Mutating a nanobody against Desulfovibrio PilZ

Target, the pilus assembly protein PilZ from Desulfovibrio (possibly one domain of it): MNSFEFSIGGEESARRAFRAQVPGLEVWVAEHDAAYSVKDVSATGLAVQTQGKPFKEGQSVHLDMMISKRLFISQLPCKVVRVLASGVVAFDFLELDRRQEARLDKLVLEVQKRSIAKKRTGLEED

Starting nanobody, numbered sequentially along the chain: EVQLVESGGGLVQAGDSLRLSCTASGRTSSIWSMAWFRQAPGKEREFVSVILLFGGRTDYADSVRGRFSISADSAKNTVYLQMNSLKPEDTAVYYCAVSNNPNWRLGRLRSSYDHWGQGTQVTVSS

Predicted complex (target, then binder):
């Protein structure tokens, strides 16, 4: 089974649910003329930290994903699914094109692999 | 800590051109915008121009629009101000400033800027 096919099952559901924390990951929102720090990202969505409630639940937006202020994936179509009192905003990805999906999956898988390797070596406390 | 060094000021005649530069050093990875402000004797420090380091978007005070041009070399953390068609009214100390605020709409506000240079004098004689 290739990693891009999702089905209802324990191992495949756990892979899709993995939420990666990527240092320096941000999104630029053209409608706001602003960037937001990404708290975590998965194959299906992402969460950002905001201030001043710039998003409303149900809102559709496009996000430019950046790593260390360099564009990584342009114009990710997203929907706001939750706005928390803490200012955290959760997005689901809408329909991604093939290039967007491949780059996103590669990023998430790379972080997941590093997380598994750290647990095997017991170096998690630093 | 960020340190800013301006250069390029001097004495010129009305109608002349001058190019200012400012280099940021230290903890520069959080800088979103670099800007120029100026202060004439007996006046408040006023906005001149700003550039967003991601994407290169620019803005200008109305008094300099069309005469001044801001640009950046992101690899060197350096911003430039090309000042053309200088007028005696442009006489001031010019200050470089940087902002860690990712909100572009705050780029004209003096209070949005976290670090300031010592300034460089520009004098335009008639």
């Amino acid at each position: 089974m290739n990693s891009f096919e999702f089905s209802i099952g324990g191992e495949e559901s756990a892979r899709r649910a993995f939420r990666a924390q990527v240092p320096g990951l941000e999104v630029w929102v053209a409608e706001h003329d602003a960037a937001y720090s990404v708290k975590d990202v998965s194959a299906t969505g992402l969460a950002v930290q905001t201030q001043g409630k710039p998003f409303k639940e149900g809102q559709s937006v496009h996000l430019d994903m950046m790593i260390s202020k360099r564009l990584f994936i342009s114009q990710l179509p997203c929907k706001v699914v939750r706005v928390l009192a803490s200012g955290v905003v959760a997005f689901d990805f809408l329909e991604l094109d093939r290039r967007q999906e491949a780059r996103l999956d590669k990023l998430v898988l790379e972080v997941q692999k590093r997380s598994i390797a750290k647990k095997r070596t017991g170096l998690e406390e630093d | 800590e960020v340190q800013l060094v301006e250069s390029g000021g001097g004495l010129v005649q009305a109608g002349d051109s001058l190019r200012l530069s400012c280099t940021a050093s230290g903890r520069t990875s959080s800088i979103w915008s670099m800007a120029w402000f100026r202060q004439a004797p007996g006046k408040e420090r006023e906005f001149v121009s700003v550039i967003l380091l991601f994407g290169g978007r620019t803005d200008y005070a109305d008094s300099v629009r069309g005469r001044f041009s801001i640009s950046a070399d992101s690899a060197k953390n350096t911003v430039y101000l090309q000042m053309n068609s200088l007028k005696p009214e442009d006489t001031a100390v010019y200050y470089c400033a940087v902002s860690n605020n990712p909100n572009w709409r705050l780029g004209r506000l003096r209070s949005s800027y976290d670090h300031w240079g010592q300034g460089t004098q520009v004098t335009v004689s008639s």

Every structure and binding outcome here is a computed prediction, and nothing has been measured.

1. Is the pair Ile31→Phe and Asn100→Asp favourable or unfavourable for binding, relative to the starting nanobody? Prediction: Strongly favourable. In the binder's CDR3, Asn100 has no steady contact, whereas Asp100 forms a salt bridge with Lys69 in a target loop. Position 31 in CDR1 only grazes that lysine as either Ile or Phe, and the binder's Ser29 loses its backbone hydrogen bond to it. The new charge pair is a plausible source of the gain, but the mutations are not tested separately. Both are carried forward, and this variant becomes the baseline, the best design so far.

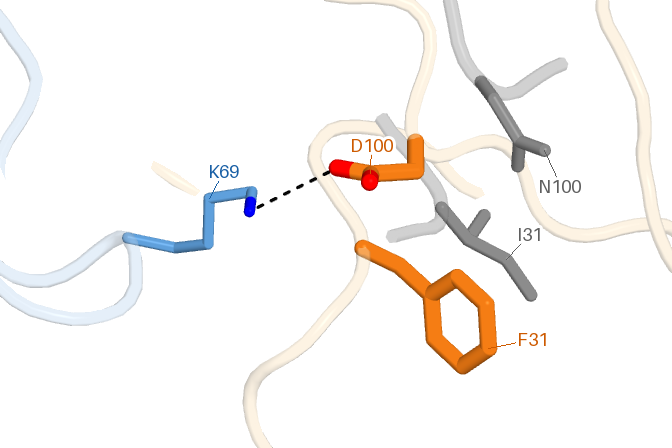
Ile31→Phe and Asn100→Asp near the target's Lys69, with old side chains in gray, new ones in orange and target residues in blue. Each close-up shows one of several predicted models, with close polar atoms joined by dashes; a bond that most other predictions lack is treated as absent in the text.

2. In terms of binding, is Ser29→Asp with Phe31→Ile an improvement or a regression from the baseline? Prediction: A large regression. Both positions lie in CDR1, where the baseline's Ser29 makes no steady contact and Phe31 brushes the target's Lys69. The variant cannot be placed confidently on the target, so its new contacts are unknown. The old ones are too faint to explain the drop, and neither mutation is kept.

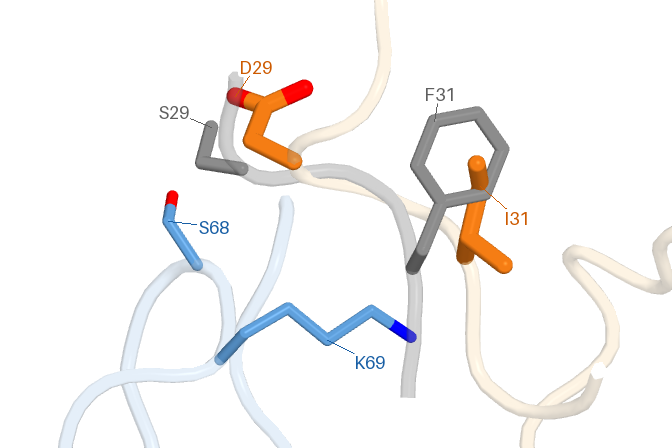
Ser29→Asp and Phe31→Ile, with the target's Ser68 and Lys69.

3. Say we engineer Phe31→Ile and Ser33→Thr into the binder: gain, loss or no real change in binding? Prediction: A large loss. The binder's Ser33, also in CDR1, has no lasting contact to give up, yet no reliable complex emerges. This variant and the previous one both remove Phe31, which hints that its ring helps shape the loop. Each carries a second mutation, however, and the starting nanobody docks with Ile31, so the cause stays open. The baseline stands.

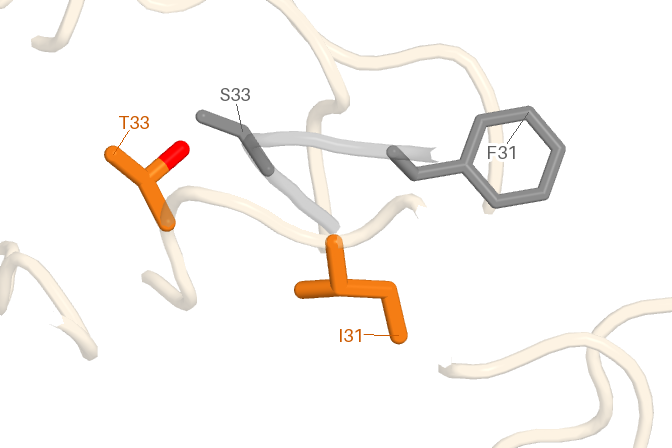
Phe31→Ile and Ser33→Thr, with no target residue near enough to be drawn.

4. Would a variant with Pro102→Tyr and Arg105→His be preferred over the baseline for engaging the target? Prediction: No, the baseline binds far better. In CDR3, Pro102 rests on the target's Ala35 and shares a backbone-to-backbone hydrogen bond with it. Arg105 forms a salt bridge with the target's Asp33, lies against His32 and Asp33, and hydrogen bonds to the backbone of Glu31. The variant has no dependable pose. Tyrosine gives up proline's rigidity and histidine is mostly uncharged, so either could be responsible. Both are dropped.

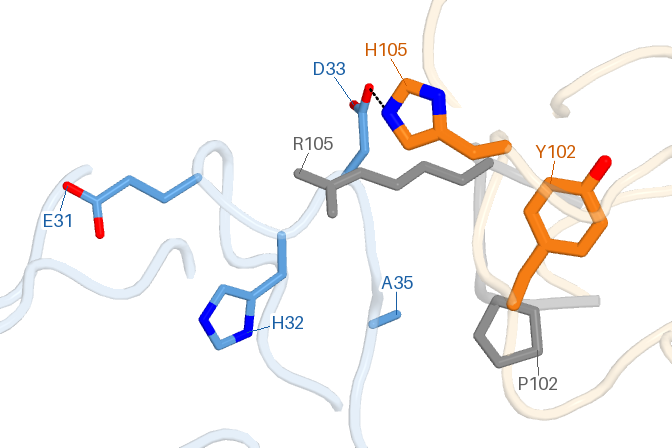
Pro102→Tyr and Arg105→His, with the target's Glu31, His32, Asp33 and Ala35.

5. Does Arg57→Lys make the nanobody a weaker or stronger partner for the target? Prediction: Stronger, it appears. This CDR2 position forms a salt bridge with Asp33, on a target strand, both before and after the mutation. Either positive side chain suits the acidic partner, and the contacts do not reveal why lysine does better. Lys57 joins the baseline.

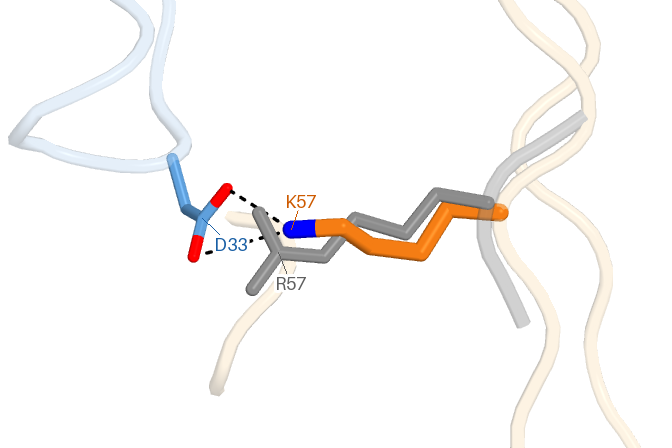
Arg57→Lys beside the target's Asp33.

6. Is Phe54→Trp together with Leu109→Pro likely to harm binding? Prediction: Yes, and severely. Phe54 in CDR2 sits against Trp28, Met66 and Leu71, a hydrophobic patch on the target's strands, while Leu109 in CDR3 has no steady contact. The variant's placement is uncertain. Tryptophan adds bulk at the patch, and proline restricts the backbone and could reshape CDR3, but this variant alone cannot separate the two effects. The baseline is unchanged.

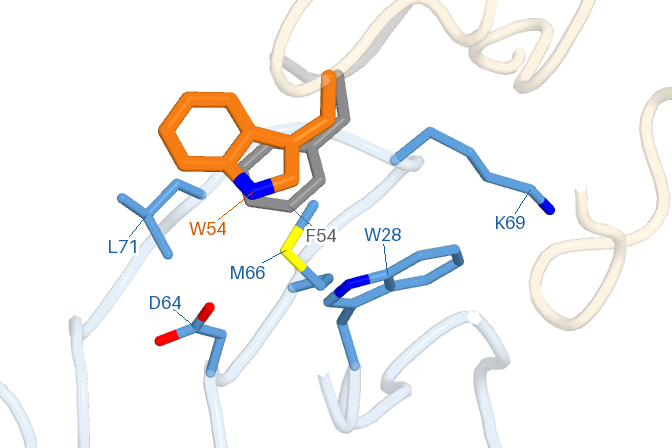
Phe54→Trp with the variant laid onto the earlier design's pose, showing the target's Trp28, Asp64, Met66, Lys69 and Leu71.

7. State whether Leu52→Ser is favourable or unfavourable for binding. Prediction: Strongly unfavourable. Leu52 in CDR2 leans on the ring of the target's Trp28, and with serine there the complex is no longer modelled with confidence. A small polar side chain probably cannot cover the ring as leucine does. Leu52 stays.

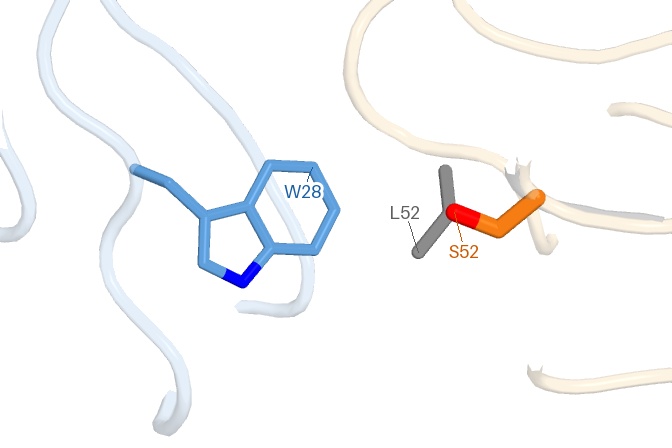
Leu52→Ser with the variant laid onto the earlier design's pose, beside the target's Trp28.

8. For binding, is Phe54→Tyr an improvement or a regression? Prediction: Neither; it performs on par. Tyrosine keeps phenylalanine's packing against the target's Trp28, Met66 and Leu71 and adds a hydrogen bond to Asp64. An extra hydrogen bond need not bring a gain, perhaps because both groups must give up water to form it. The baseline keeps Phe54.

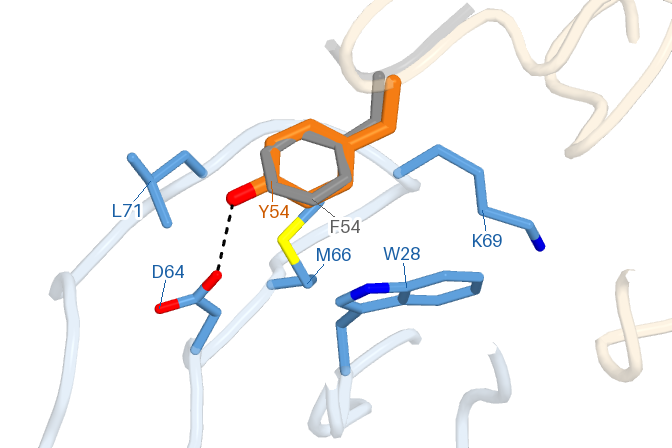
Phe54→Tyr among the target's Trp28, Asp64, Met66, Lys69 and Leu71.

9. Say we introduce Phe54→Leu: gain, loss or no real change in binding? Prediction: A large loss. The variant finds no convincing pose, although leucine is hydrophobic too. Since tyrosine is tolerated here, the patch formed by the target's Trp28, Met66 and Leu71 seems to need the broad face of an aromatic ring. The mutation is set aside.

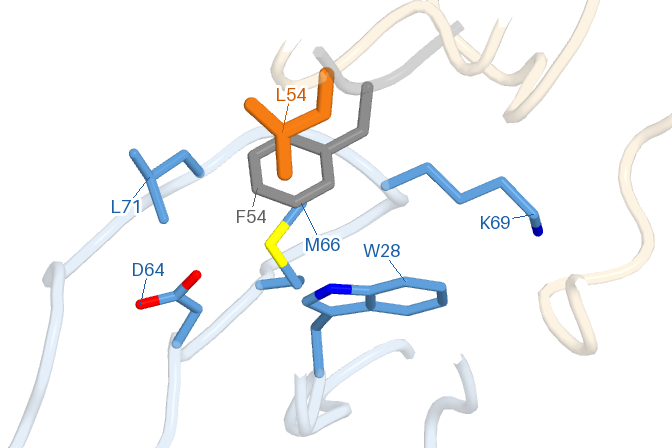
Phe54→Leu among the target's Trp28, Asp64, Met66, Lys69 and Leu71.

10. Would the Arg110→Leu variant be preferred over the baseline for engaging the target? Prediction: No; neither binds noticeably better. This CDR3 position makes no steady contact as arginine or as leucine, which probably explains why even removing a charge matters so little. Arg110 remains.

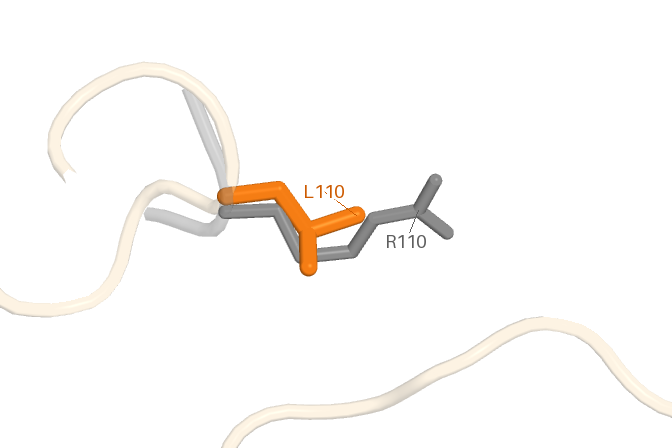
Arg110→Leu, with no target residue close enough to be shown.

11. Is the Gly107→Ser variant a weaker or stronger partner for the target? Prediction: Apparently neither. Neither residue at this CDR3 position engages the target consistently. Nearby, the binder's Arg105 loses its salt bridge with the target's Asp33 at no evident cost, suggesting that this particular bridge is dispensable. The baseline retains Gly107.

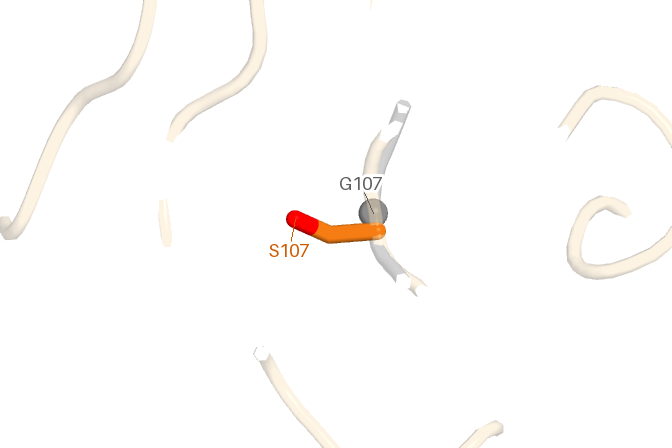
Gly107→Ser, with no target residue within drawing distance.

12. Is Ser30→Tyr likely to be harmful to binding? Prediction: Yes, very harmful. In the baseline, Ser30 of CDR1 nestles against Ser68 in a target loop. The tyrosine variant yields no trustworthy complex, possibly because a large ring does not fit where the two loops meet. Ser30 is kept.

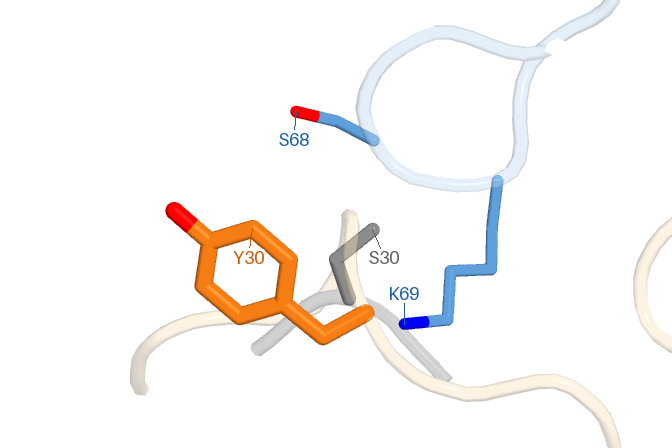
Ser30→Tyr with the variant laid onto the earlier design's pose, near the target's Ser68 and Lys69.

13. State whether Arg105→Glu is favourable or unfavourable for binding. Prediction: Strongly unfavourable. The baseline's Arg105 pairs with the target's Asp33, and the glutamate variant cannot be docked with confidence. Reversing the charge would place an acid near both Asp33 and Glu31 of the target, so repulsion is a likely cause. The baseline holds.

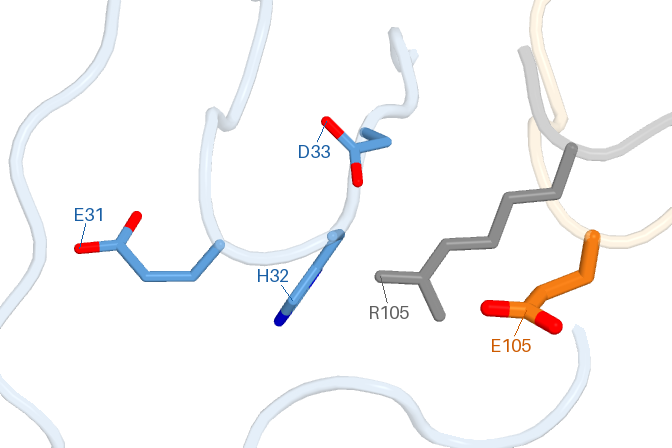
Arg105→Glu, with the target's Glu31, His32 and Asp33.

14. In terms of binding, is Arg105→Leu an improvement or a regression? Prediction: A regression. The salt bridge to the target's Asp33 gives way to a glancing contact with the same residue. The setback is milder than with glutamate, suggesting an order of positive, then neutral, then negative. Given the Gly107→Ser result, a positive charge in this area may matter more than a fixed bridge. Leucine is not adopted.

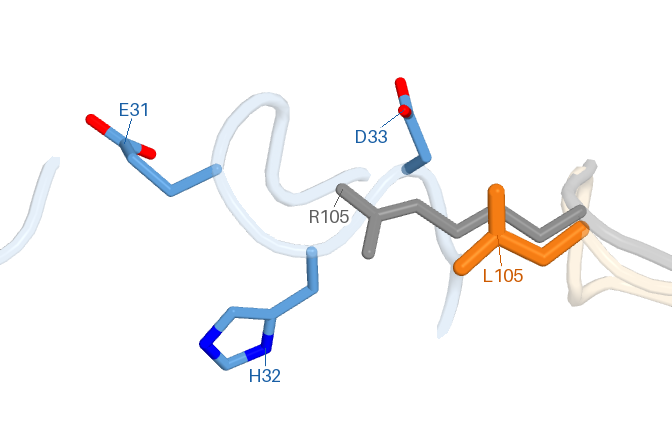
Arg105→Leu, with the target's Glu31, His32 and Asp33.

15. Say we combine Phe54→Trp, Gly55→Lys and Arg105→Lys: gain, loss or no real change in binding? Prediction: A gain. Trp54 covers the target's Trp28, Met66 and Leu71, as phenylalanine does. Also in CDR2, Lys55 skims the target's Trp28, where glycine has no steady contact. Lys105 keeps the positive charge but trades the salt bridge for light contact with the target's His32 and Asp33. These contacts do not clearly explain the gain, and no single mutation can take the credit. Tryptophan can evidently fit at 54, which casts suspicion on Leu109→Pro in variant 6. All three mutations are carried forward.

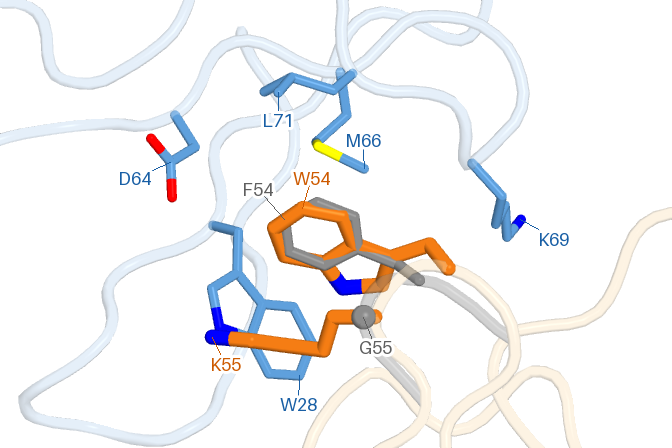
Phe54→Trp and Gly55→Lys, with the target's Trp28, Asp64, Met66, Lys69 and Leu71.

Variant 15 is the best design overall, with a confidently modelled interface and predicted binding far better than the starting nanobody's. It carries Ile31→Phe, Phe54→Trp, Gly55→Lys, Arg57→Lys, Asn100→Asp and Arg105→Lys.

Final nanobody: EVQLVESGGGLVQAGDSLRLSCTASGRTSSFWSMAWFRQAPGKEREFVSVILLWKGKTDYADSVRGRFSISADSAKNTVYLQMNSLKPEDTAVYYCAVSDNPNWKLGRLRSSYDHWGQGTQVTVSS

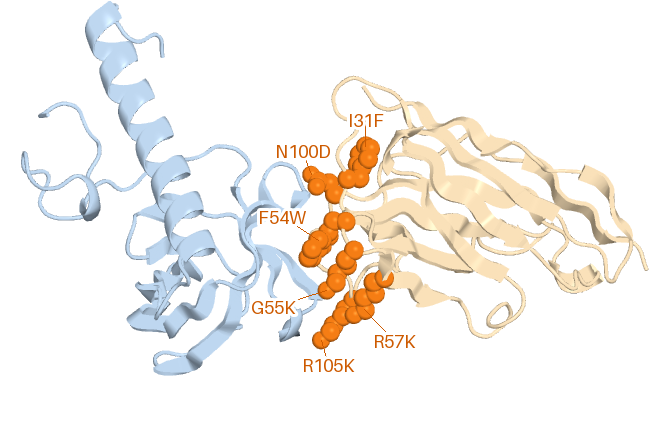
The whole final complex, with the target in pale blue, the binder in pale orange and side chains that differ from the start as orange spheres.

Against this target, the predictions favour hydrophobic cover for the patch around Trp28, supplied by the binder's Leu52 and an aromatic ring at 54. The binder's Trp32, never mutated here, also lies across the target's Glu26, Trp28, Ala35, Met66 and Lys69. In CDR3, Pro102 and Trp104 pack against the target's Ala35 and Asp33, respectively, and hydrogen bond to them backbone to backbone, though neither is tested alone.

Around this core, the predictions favour complementary charges: lysine at binder position 57 facing the target's Asp33, a positive side chain at 105 nearby, and Asp100, introduced together with Phe31, facing the target's Lys69. Binder position 30 seems best kept small, and its serine hydrogen bonds to the backbone of the target's Ser68 in the final model. The choices to avoid are serine at 52, leucine at 54, tyrosine at 30, glutamate or leucine at 105 and, less certainly, proline at 109 or a return to isoleucine at 31.